# Mutating a nanobody against a DUF2695 domain-containing protein

The target is a DUF2695 domain-containing protein from Bacteroidota.

Target sequence: MPPKEEKQQRRQLHKERAQKDKMEFLRNLPLAQQTITDLFDNLDSELEFNGCEHDYTLTDRFLALQEIKLTDQMIEWFQDNGGYCDCEILWNIEEKFE

Starting nanobody, numbered sequentially along the chain: EVQLAESGGGLVEPGGSLRLSCAASGRFPSIHTLGWGRQAPGKQRELVATIYDDGRTDYVDSVKGRFTISRDNAKNTVYLQMNSLKPEDTAVYYCNAVYRDLDGLKRSSWGQGTQVTVSS

Structure prediction before any mutation:
């Protein structure tokens, strides 16, 4: 196999793996994807003005507007993805939806 | 990069109505989410109404049924129709936008505010 074709094949394999990882992540969401992306917008607005209390106060408030209780299962999912507070949800989790 | 200009505030008697407007300008491809916050003296600013790019809306309980948020995407303008105003609604009202800039970076902007005073 020519070196140029081998390099292109290796790049294609990496893209396919990344696609599969993202699809699996999106299959295992604890909330509708729309609700999660709306949360990111809400946190962007709230954190600029109110700051972070190093807890889930703003997330809990947003979910309550959606008539959703913040459950231990959701908190575990946030923490598994690097979100230990409102600001870390933005910093570490939002990028996984990009 | 997004600049927000509010208008429509003023003095009104209890039970009256006001309509706030906020025009967004600047360099951006689109605005995802628009909203209104308010800040009463000595209190933290609170988001009271939000409208998403698909038209869904959220309101805090204290304004539900009295305030209506709407948007005109062609004009990049958001409105807040405030009915049945109460003295407790007295605050500076700020327009808010969440958008992606031309580099794709997500940003949030707040306007300068417009005073709403509800008094006998």
């Amino acid at each position: 196999m020519p070196p140029k074709e081998e390099k292109q094949q290796r790049r294609q394999l990496h893209k396919e793996r990344a696609q599969k990882d993202k699809m699996e992540f999106l299959r295992n969401l604890p909330l509708a994807q729309q609700t999660i992306t709306d949360l990111f917008d809400n946190l962007d607005s709230e954190l600029e003005f109110n700051g972070c209390e190093h807890d889930y106060t703003l997330t809990d408030r947003f979910l309550a507007l959606q008539e959703i209780k913040l459950t231990d299962q959701m908190i575990e999912w946030f923490q598994d993805n690097g979100g230990y507070c409102d600001c870390e949800i933005l910093w570490n989790i939002e990028e996984k939806f990009e | 990069e997004v600049q927000l200009a509010e208008s429509g505030g003023g003095l009104v008697e209890p039970g009256g109505s006001l309509r706030l407007s906020c025009a967004a300008s600047g360099r951006f491809p689109s605005i995802h989410t628009l909203g209104w916050g308010r800040q009463a003296p000595g209190k933290q600013r609170e988001l009271v109404a939000t409208i998403y790019d698909d038209g869904r809306t959220d309101y805090v309980d204290s304004v539900k049924g009295r305030f209506t948020i709407s948007r005109d995407n062609a004009k990049n303008t958001v409105y807040l129709q405030m009915n049945s105003l109460k003295p407790e609604d007295t605050a500076v009202y700020y327009c808010n936008a969440v958008y992606r800039d031309l580099d794709g970076l997500k940003r949030s902007s707040w306007g300068q505010g417009t005073q709403v005073t509800v008094s006998s």

The structures are predictions, and the binding changes are computed from them rather than measured.

## Round 1: Y52F and D53S

In the binder's CDR2, Tyr52 rests against target Asp38, while Asp53 has no stable partner. The Y52F/D53S variant is predicted to bind more weakly than the starting design, which remains the current lead.

No reliable binding arrangement emerges. Phenylalanine keeps the ring but lacks the hydroxyl, which may matter beside an acidic residue, though this pair cannot isolate the cause.

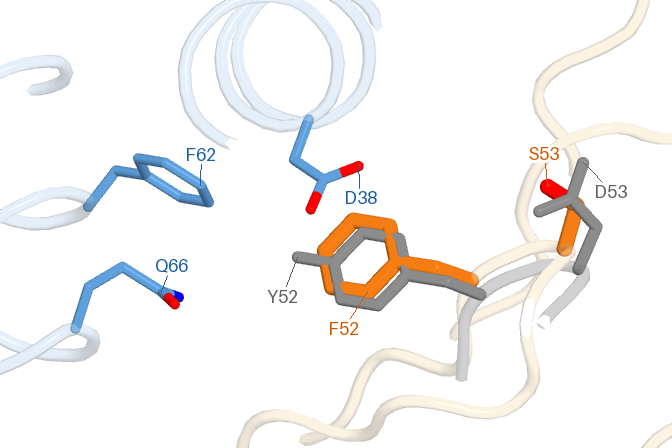
Y52F and D53S with target Asp38, Phe62 and Gln66, showing old side chains in gray, new ones in orange and target residues in blue. Here and below, any dashes link polar atoms that lie close in one sampled model; the discussion ignores those that don't recur across predictions.

## Round 2: N96Q and S109M

In CDR3, Asn96 hydrogen-bonds to target Ser45, and Ser109 grazes target Glu48. The affinity forecast for this pair is a steep decline from the current lead.

The variant cannot be placed with confidence. Glutamine carries its amide one carbon farther out, possibly too far to keep the hydrogen bond, and methionine adds bulk nearby.

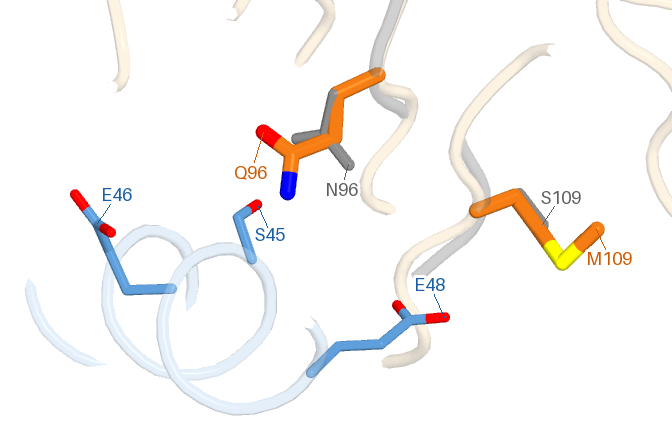
N96Q and S109M laid onto the earlier pose, with target Ser45, Glu46 and Glu48.

## Round 3: V98N and S108N

Val98 in CDR3 sits against target Asp41. In the same loop, Ser108 touches target Asp44 and hydrogen-bonds to target Glu48. When you put asparagine at both positions, predicted affinity falls sharply.

The new contacts are uncertain. Both sites face a target helix, where larger polar groups may lose their surrounding water without finding hydrogen bonds in return.

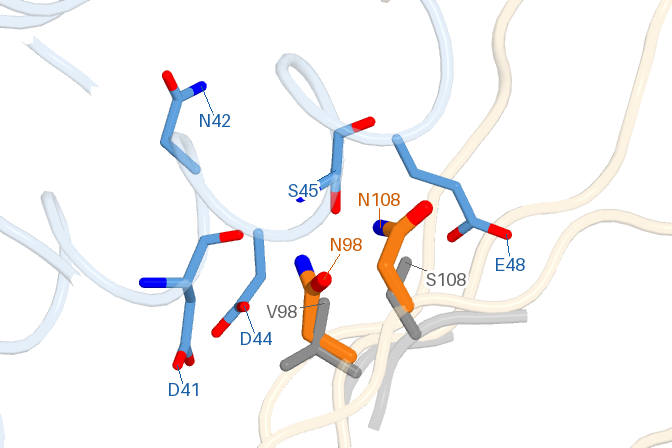
V98N and S108N laid onto the earlier pose, with target Asp41, Asp44 and Glu48.

## Round 4: Y52N and V98N

Binder Tyr52 and Val98 lie against target Asp38 and Asp41, respectively, about one helical turn apart. The Y52N/V98N variant is expected to bind far more weakly than the current lead.

Its placement is unresolved. Trading an aromatic ring and a branched hydrocarbon for small amides plausibly removes packing surface at two neighboring spots.

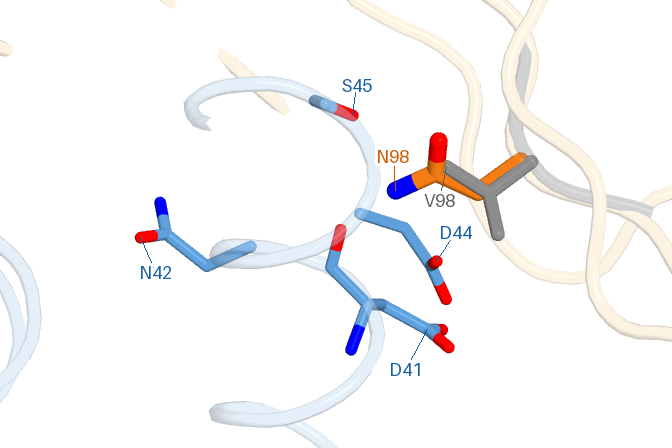
V98N laid onto the earlier pose, with target Asp41, Asn42, Asp44 and Ser45.

## Round 5: D58L and S108A

Asp58 in CDR2 hydrogen-bonds to target Gln66, and Ser108 in CDR3 meets target Asp44 and Glu48. The computed verdict is a large improvement in affinity, and this variant becomes the current lead.

Leu58 now nestles against target Phe62 and Leu65. Ala108 still touches target Asp44 but gives up the hydrogen bond. The framework gains contacts too: Gln39 with target Phe49, Val60 with target Leu65, and a hydrogen bond from Trp110 to the backbone of target Ser45. Leucine probably suits the hydrophobic patch and removes a negative charge facing an acidic target, but its share cannot be separated from alanine's.

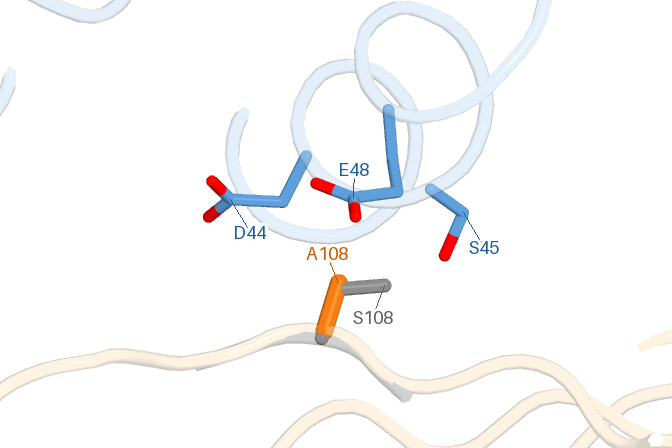
S108A with target Asp44, Ser45 and Glu48.

## Round 6: T33L and R56I

Thr33 in CDR1 touches and hydrogen-bonds to target Asp41. Arg56 in CDR2 lies along target Gln34 and forms a salt bridge with target Asp38. When you put T33L and R56I into the current lead, modelled affinity drops steeply.

There is no dependable structure to inspect. Neither new side chain can donate a hydrogen bond or offer a charge, so both target aspartates probably lose a partner.

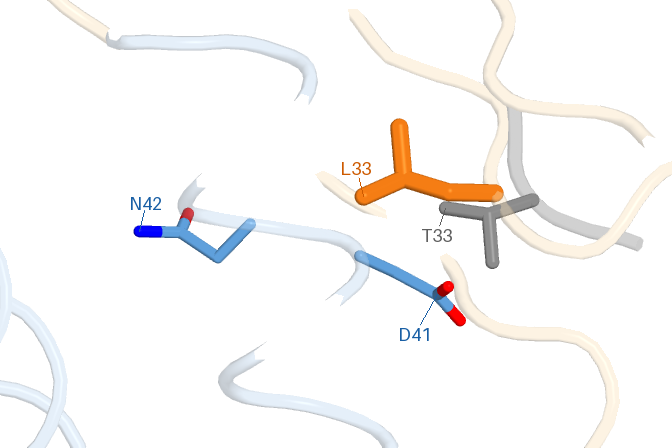
T33L with target Asp41 and Asn42.

## Round 7: R56F and A108P

Binder Arg56 engages target Gln34 and Asp38, while binder Ala108 touches target Asp44. The R56F/A108P variant is predicted to bind much more weakly than the current lead.

How it would sit is unclear. Phenylalanine cannot replace the salt bridge, and proline, which restricts the backbone and lacks an amide hydrogen, could distort CDR3.

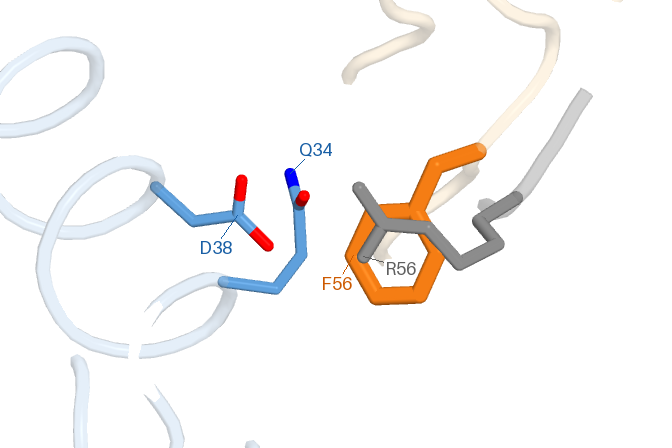
R56F with target Gln34 and Asp38.

## Round 8: Y59I and A108D

Tyr59 in CDR2 only brushes target Leu65, and Ala108 in CDR3 rests on target Asp44. The affinity prediction here is a large decline from the current lead.

No trustworthy pose results. Aspartate at position 108 would sit near target Asp44 and Glu48, making repulsion a reasonable guess. Losing the tyrosine might also unsettle the binder itself.

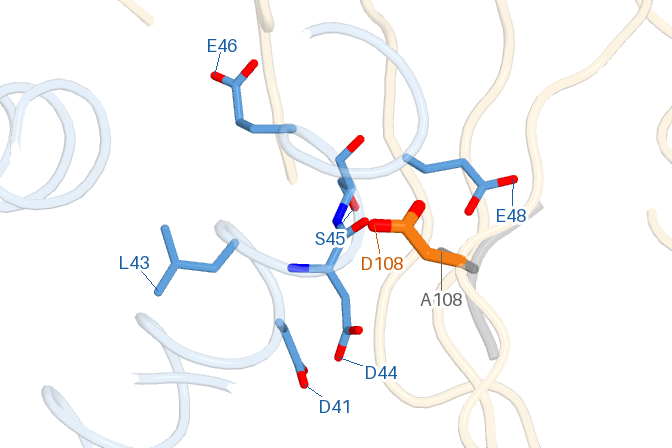
A108D laid onto the earlier pose, with target residues including Asp44, Ser45 and Glu48.

## Round 9: R56P and L58E

Within CDR2, Arg56 pairs with target Asp38, and Leu58 covers target Phe62 and Leu65. When you introduce R56P and L58E, expected affinity falls far below that of the current lead.

The contacts cannot be assigned. Proline removes a positive charge and glutamate brings a negative one to a hydrophobic patch, so the loop may lose both footholds.

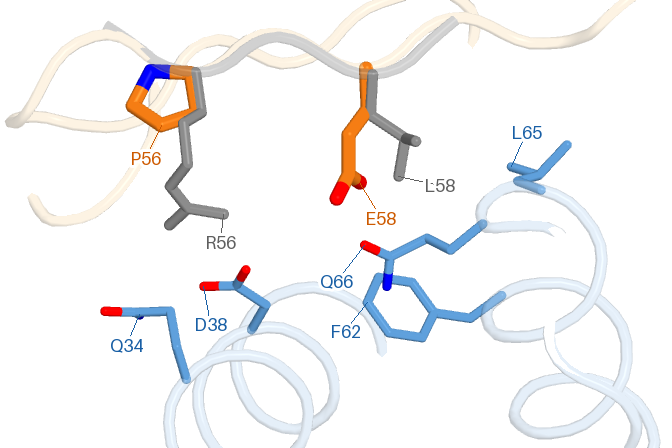
R56P and L58E laid onto the earlier pose, with target Gln34, Asp38, Phe62 and Leu65.

## Round 10: R56Y and V98Q

Binder Arg56 reaches target Gln34 and Asp38, and binder Val98 abuts target Asp41. The R56Y/V98Q variant is expected to show far weaker binding than the current lead.

The complex is poorly defined. Tyrosine can donate a hydrogen bond but lacks arginine's charge, while glutamine may be too long and polar for valine's place.

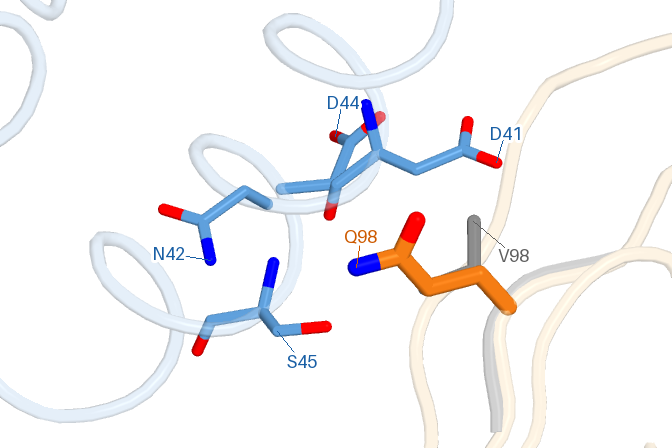
V98Q laid onto the earlier pose, with target Asp41, Asn42, Asp44 and Ser45.

## Round 11: V98K and A108N

The CDR3 residues Val98 and Ala108 touch target Asp41 and Asp44, respectively. The forecast for this pair is a sharp loss of affinity relative to the current lead.

No convincing arrangement appears. Lysine might seem a natural partner for aspartates, but a charge helps only if its side chain fits. Either replacement may crowd the target helix.

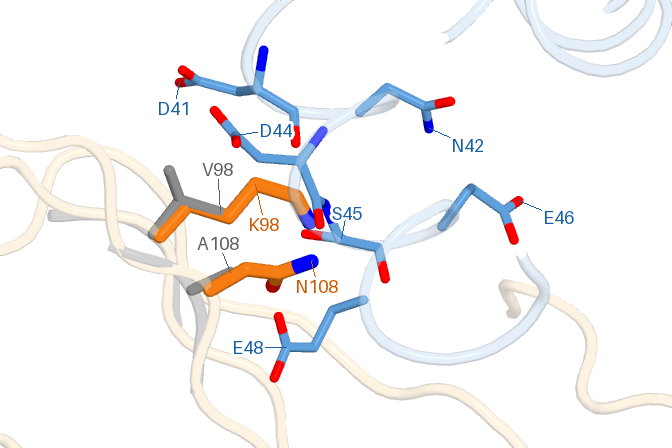
V98K and A108N laid onto the earlier pose, with target Asp41, Asp44 and Glu48.

## Round 12: T33A and V98I

Binder Thr33 and Val98 both contact target Asp41, with the threonine supplying a hydrogen bond. When you put T33A and V98I into the current lead, computed affinity falls a long way.

The binding geometry is uncertain. Alanine removes a hydroxyl and isoleucine adds just one carbon, so the fit around target Asp41 may be sensitive even to modest changes.

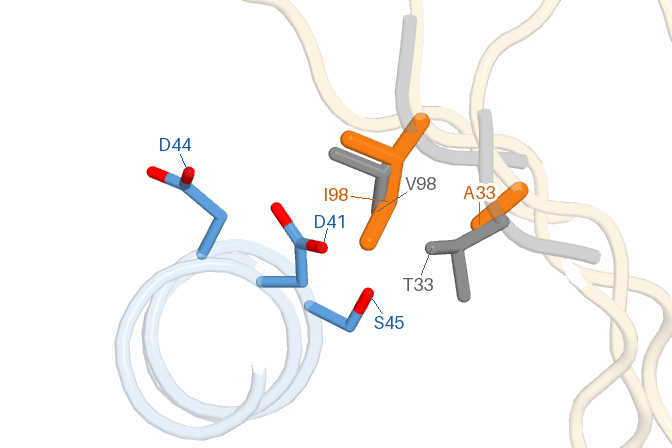
T33A and V98I with target Asp41, Asp44 and Ser45.

## Round 13: R100Y and A108F

In the current lead's CDR3, Arg100 forms salt bridges with target Glu94 and Glu98, and Ala108 meets target Asp44. The R100Y/A108F variant is predicted to bind far more weakly.

Tyr100 finds no lasting partner, while Phe108 touches target Asp44 and Glu48. Binder Trp110 gains contact with target Phe49 but loses target Glu48 and its hydrogen bond to the target Ser45 backbone. Binder Thr33 also stops packing against target Asp41. The lost salt bridges and an apparent shift in the interface probably outweigh the added aromatic contact.

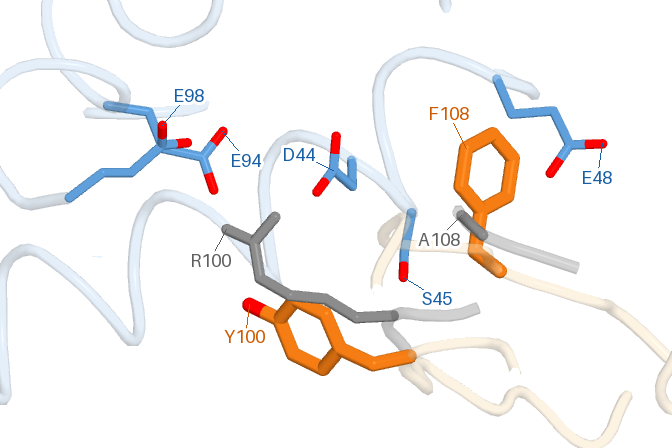
R100Y and A108F with target Asp44, Glu48, Glu94 and Glu98.

## Round 14: R56D and Y59F

Binder Arg56 makes its salt bridge to target Asp38, and binder Tyr59 skims target Leu65. The modelled result is a steep decline in affinity from the current lead.

The variant has no well-defined position on the target. Charge reversal beside target Asp38 seems a likelier cause than the loss of a peripheral hydroxyl, although the two are not tested separately.

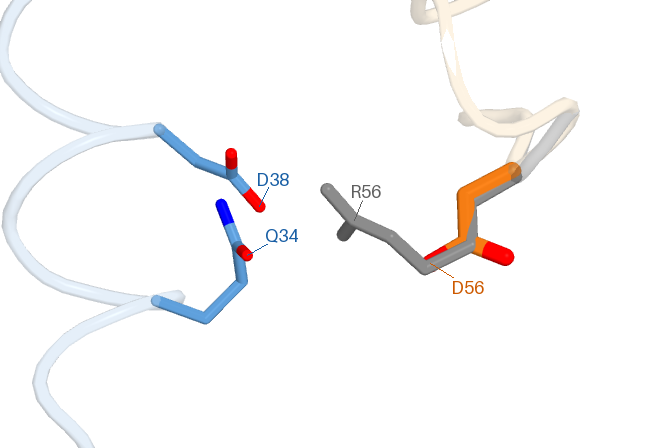
R56D laid onto the earlier pose, with target Gln34 and Asp38.

## Round 15: N96Y and A108G

In CDR3, Asn96 hydrogen-bonds to target Ser45, and the methyl group of Ala108 touches target Asp44. When you add N96Y and A108G to the current lead, predicted affinity drops heavily.

The new contacts remain unknown. Tyrosine may be too bulky for asparagine's site, while glycine removes the methyl group and could loosen the loop.

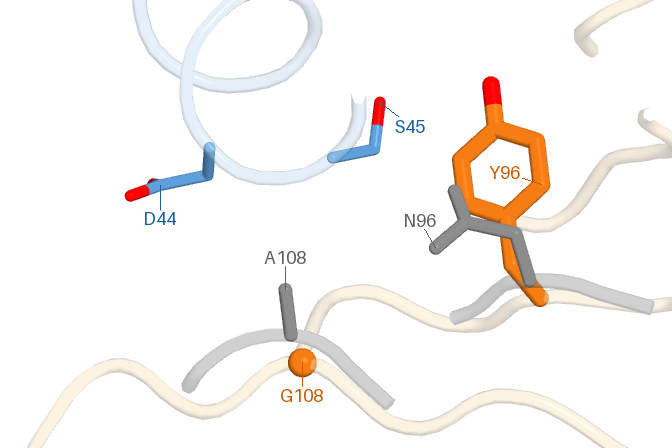
N96Y and A108G with target Asp44 and Ser45.

## Round 16: P29L and H32N

In CDR1, Pro29 makes no consistent target contact, and His32 hydrogen-bonds to target Asp41. The P29L/H32N variant is expected to bind more strongly than the current lead, and it takes over that role.

Leu29 also lacks a stable partner, and Asn32 only grazes target Asp41. Binder Thr33 loses its hydrogen bond to that aspartate. Binder Val98 gains packing against target Asp44, whereas binder Lys106 loses its packing there but keeps the salt bridge. These contacts do not explain the gain; a change in loop shape is one possibility.

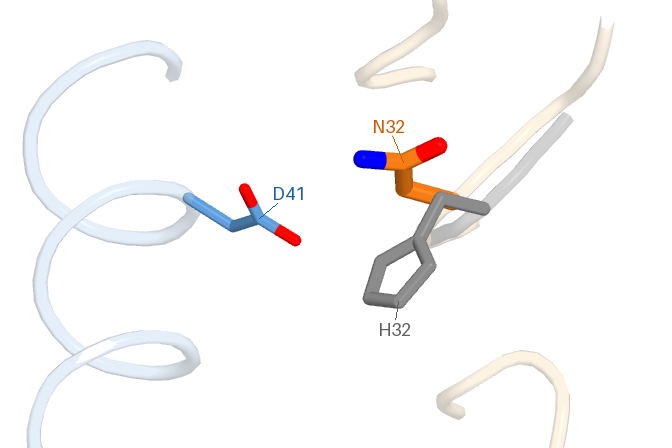
H32N with target Asp41.

## Round 17: D53S and D103G

Neither Asp53 in CDR2 nor Asp103 in CDR3 holds a regular contact with the target. The affinity forecast shows essentially no departure from the current lead, which is kept.

Ser53 and Gly103 are similarly unengaged, although binder Thr33 regains its hydrogen bond to target Asp41. Removing negative charges outside the contact surface apparently does little. This also hints that Y52F drives the predicted loss in round 1, though the background differs.

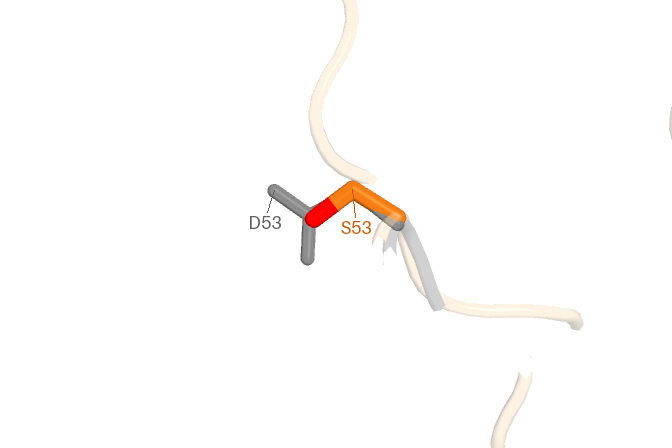
D53S, with no target residue close enough to be drawn.

## Round 18: L58Y and V98F

In the current lead, Leu58 contacts target Phe62, Leu65 and Gln66, and Val98 contacts target Asp41 and Asp44. When you put aromatic rings at both positions, computed affinity falls sharply.

No credible pose is found. Both replacements offer hydrophobic surface, but their large, rigid rings may not fit where the smaller branched side chains do.

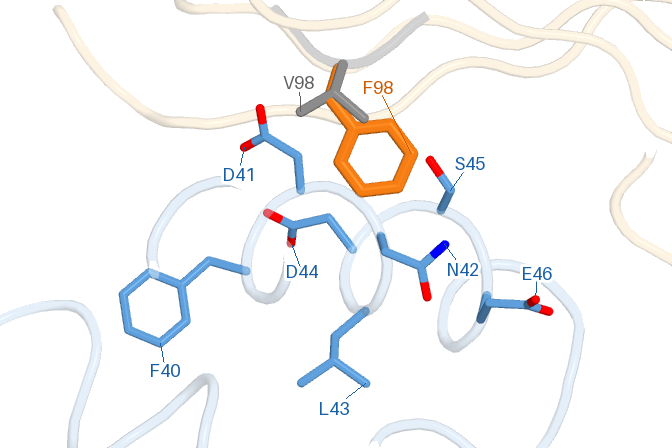
V98F laid onto the earlier pose, with target residues Phe40 through Glu46.

## Round 19: L58D and D103G

Binder Leu58 lies on target Phe62, Leu65 and Gln66, while binder Asp103 has no regular partner. The L58D/D103G variant is predicted to bind much more weakly than the current lead.

Its contacts are unresolved. Because D103G is tolerated in round 17, the return to aspartate at position 58 is the likely cause, consistent with a preference for leucine on that hydrophobic patch.

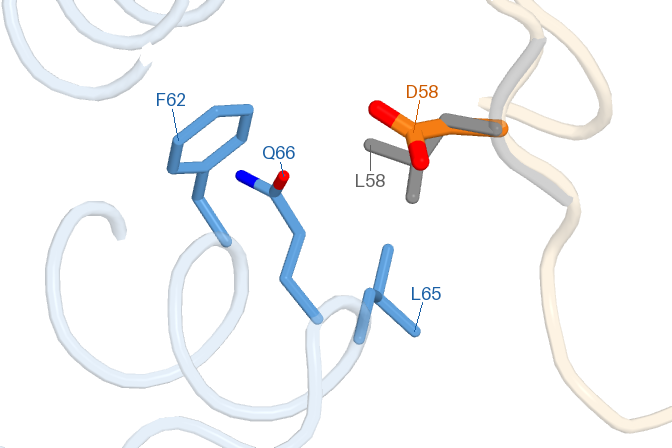
L58D laid onto the earlier pose, with target Phe62, Leu65 and Gln66.

## The final design

The best design comes from round 16 and carries P29L, H32N, D58L and S108A. It is predicted to bind far better than the starting nanobody, with moderate confidence in the modelled interface.

Final sequence: EVQLAESGGGLVEPGGSLRLSCAASGRFLSINTLGWGRQAPGKQRELVATIYDDGRTLYVDSVKGRFTISRDNAKNTVYLQMNSLKPEDTAVYYCNAVYRDLDGLKRASWGQGTQVTVSS

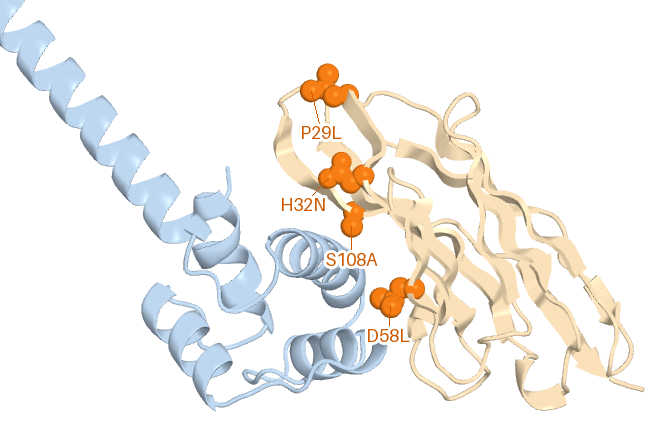
The whole final complex, with the target in pale blue, the binder in pale orange and the side chains that differ from the start as orange spheres.

## What this target wants from a binder

The predictions favor positive charges that reach specific acidic partners: binder Arg56 to target Asp38, binder Arg100 to target Glu98, and binder Lys106 to target Asp41, Asp44 and Glu94. Lys106 is never mutated, so its role rests on contacts alone.

Against the target helix that runs through Asp41, Asp44 and Ser45, they favor compact binder side chains: Thr33, Val98, Ala108 and the hydrogen-bonding Asn96. Binder Tyr52 appears to suit target Asp38. The patch at target Phe62 and Leu65 favors an aliphatic partner, supplied by binder Leu58 with Val60 alongside. Framework residues Arg45, Leu47 and Trp110 extend the interface to target Phe49, Glu46 and Ser45, respectively. In CDR1, Leu29 and Asn32 are favored as a pair, for reasons the contacts leave open.

Since every round changes two residues, advice on single positions is inferred. With that caution, the predictions argue against removing the salt-bridging arginines, placing acidic side chains at binder positions 56, 58 or 108, or adding bulk at 96, 98 or 108.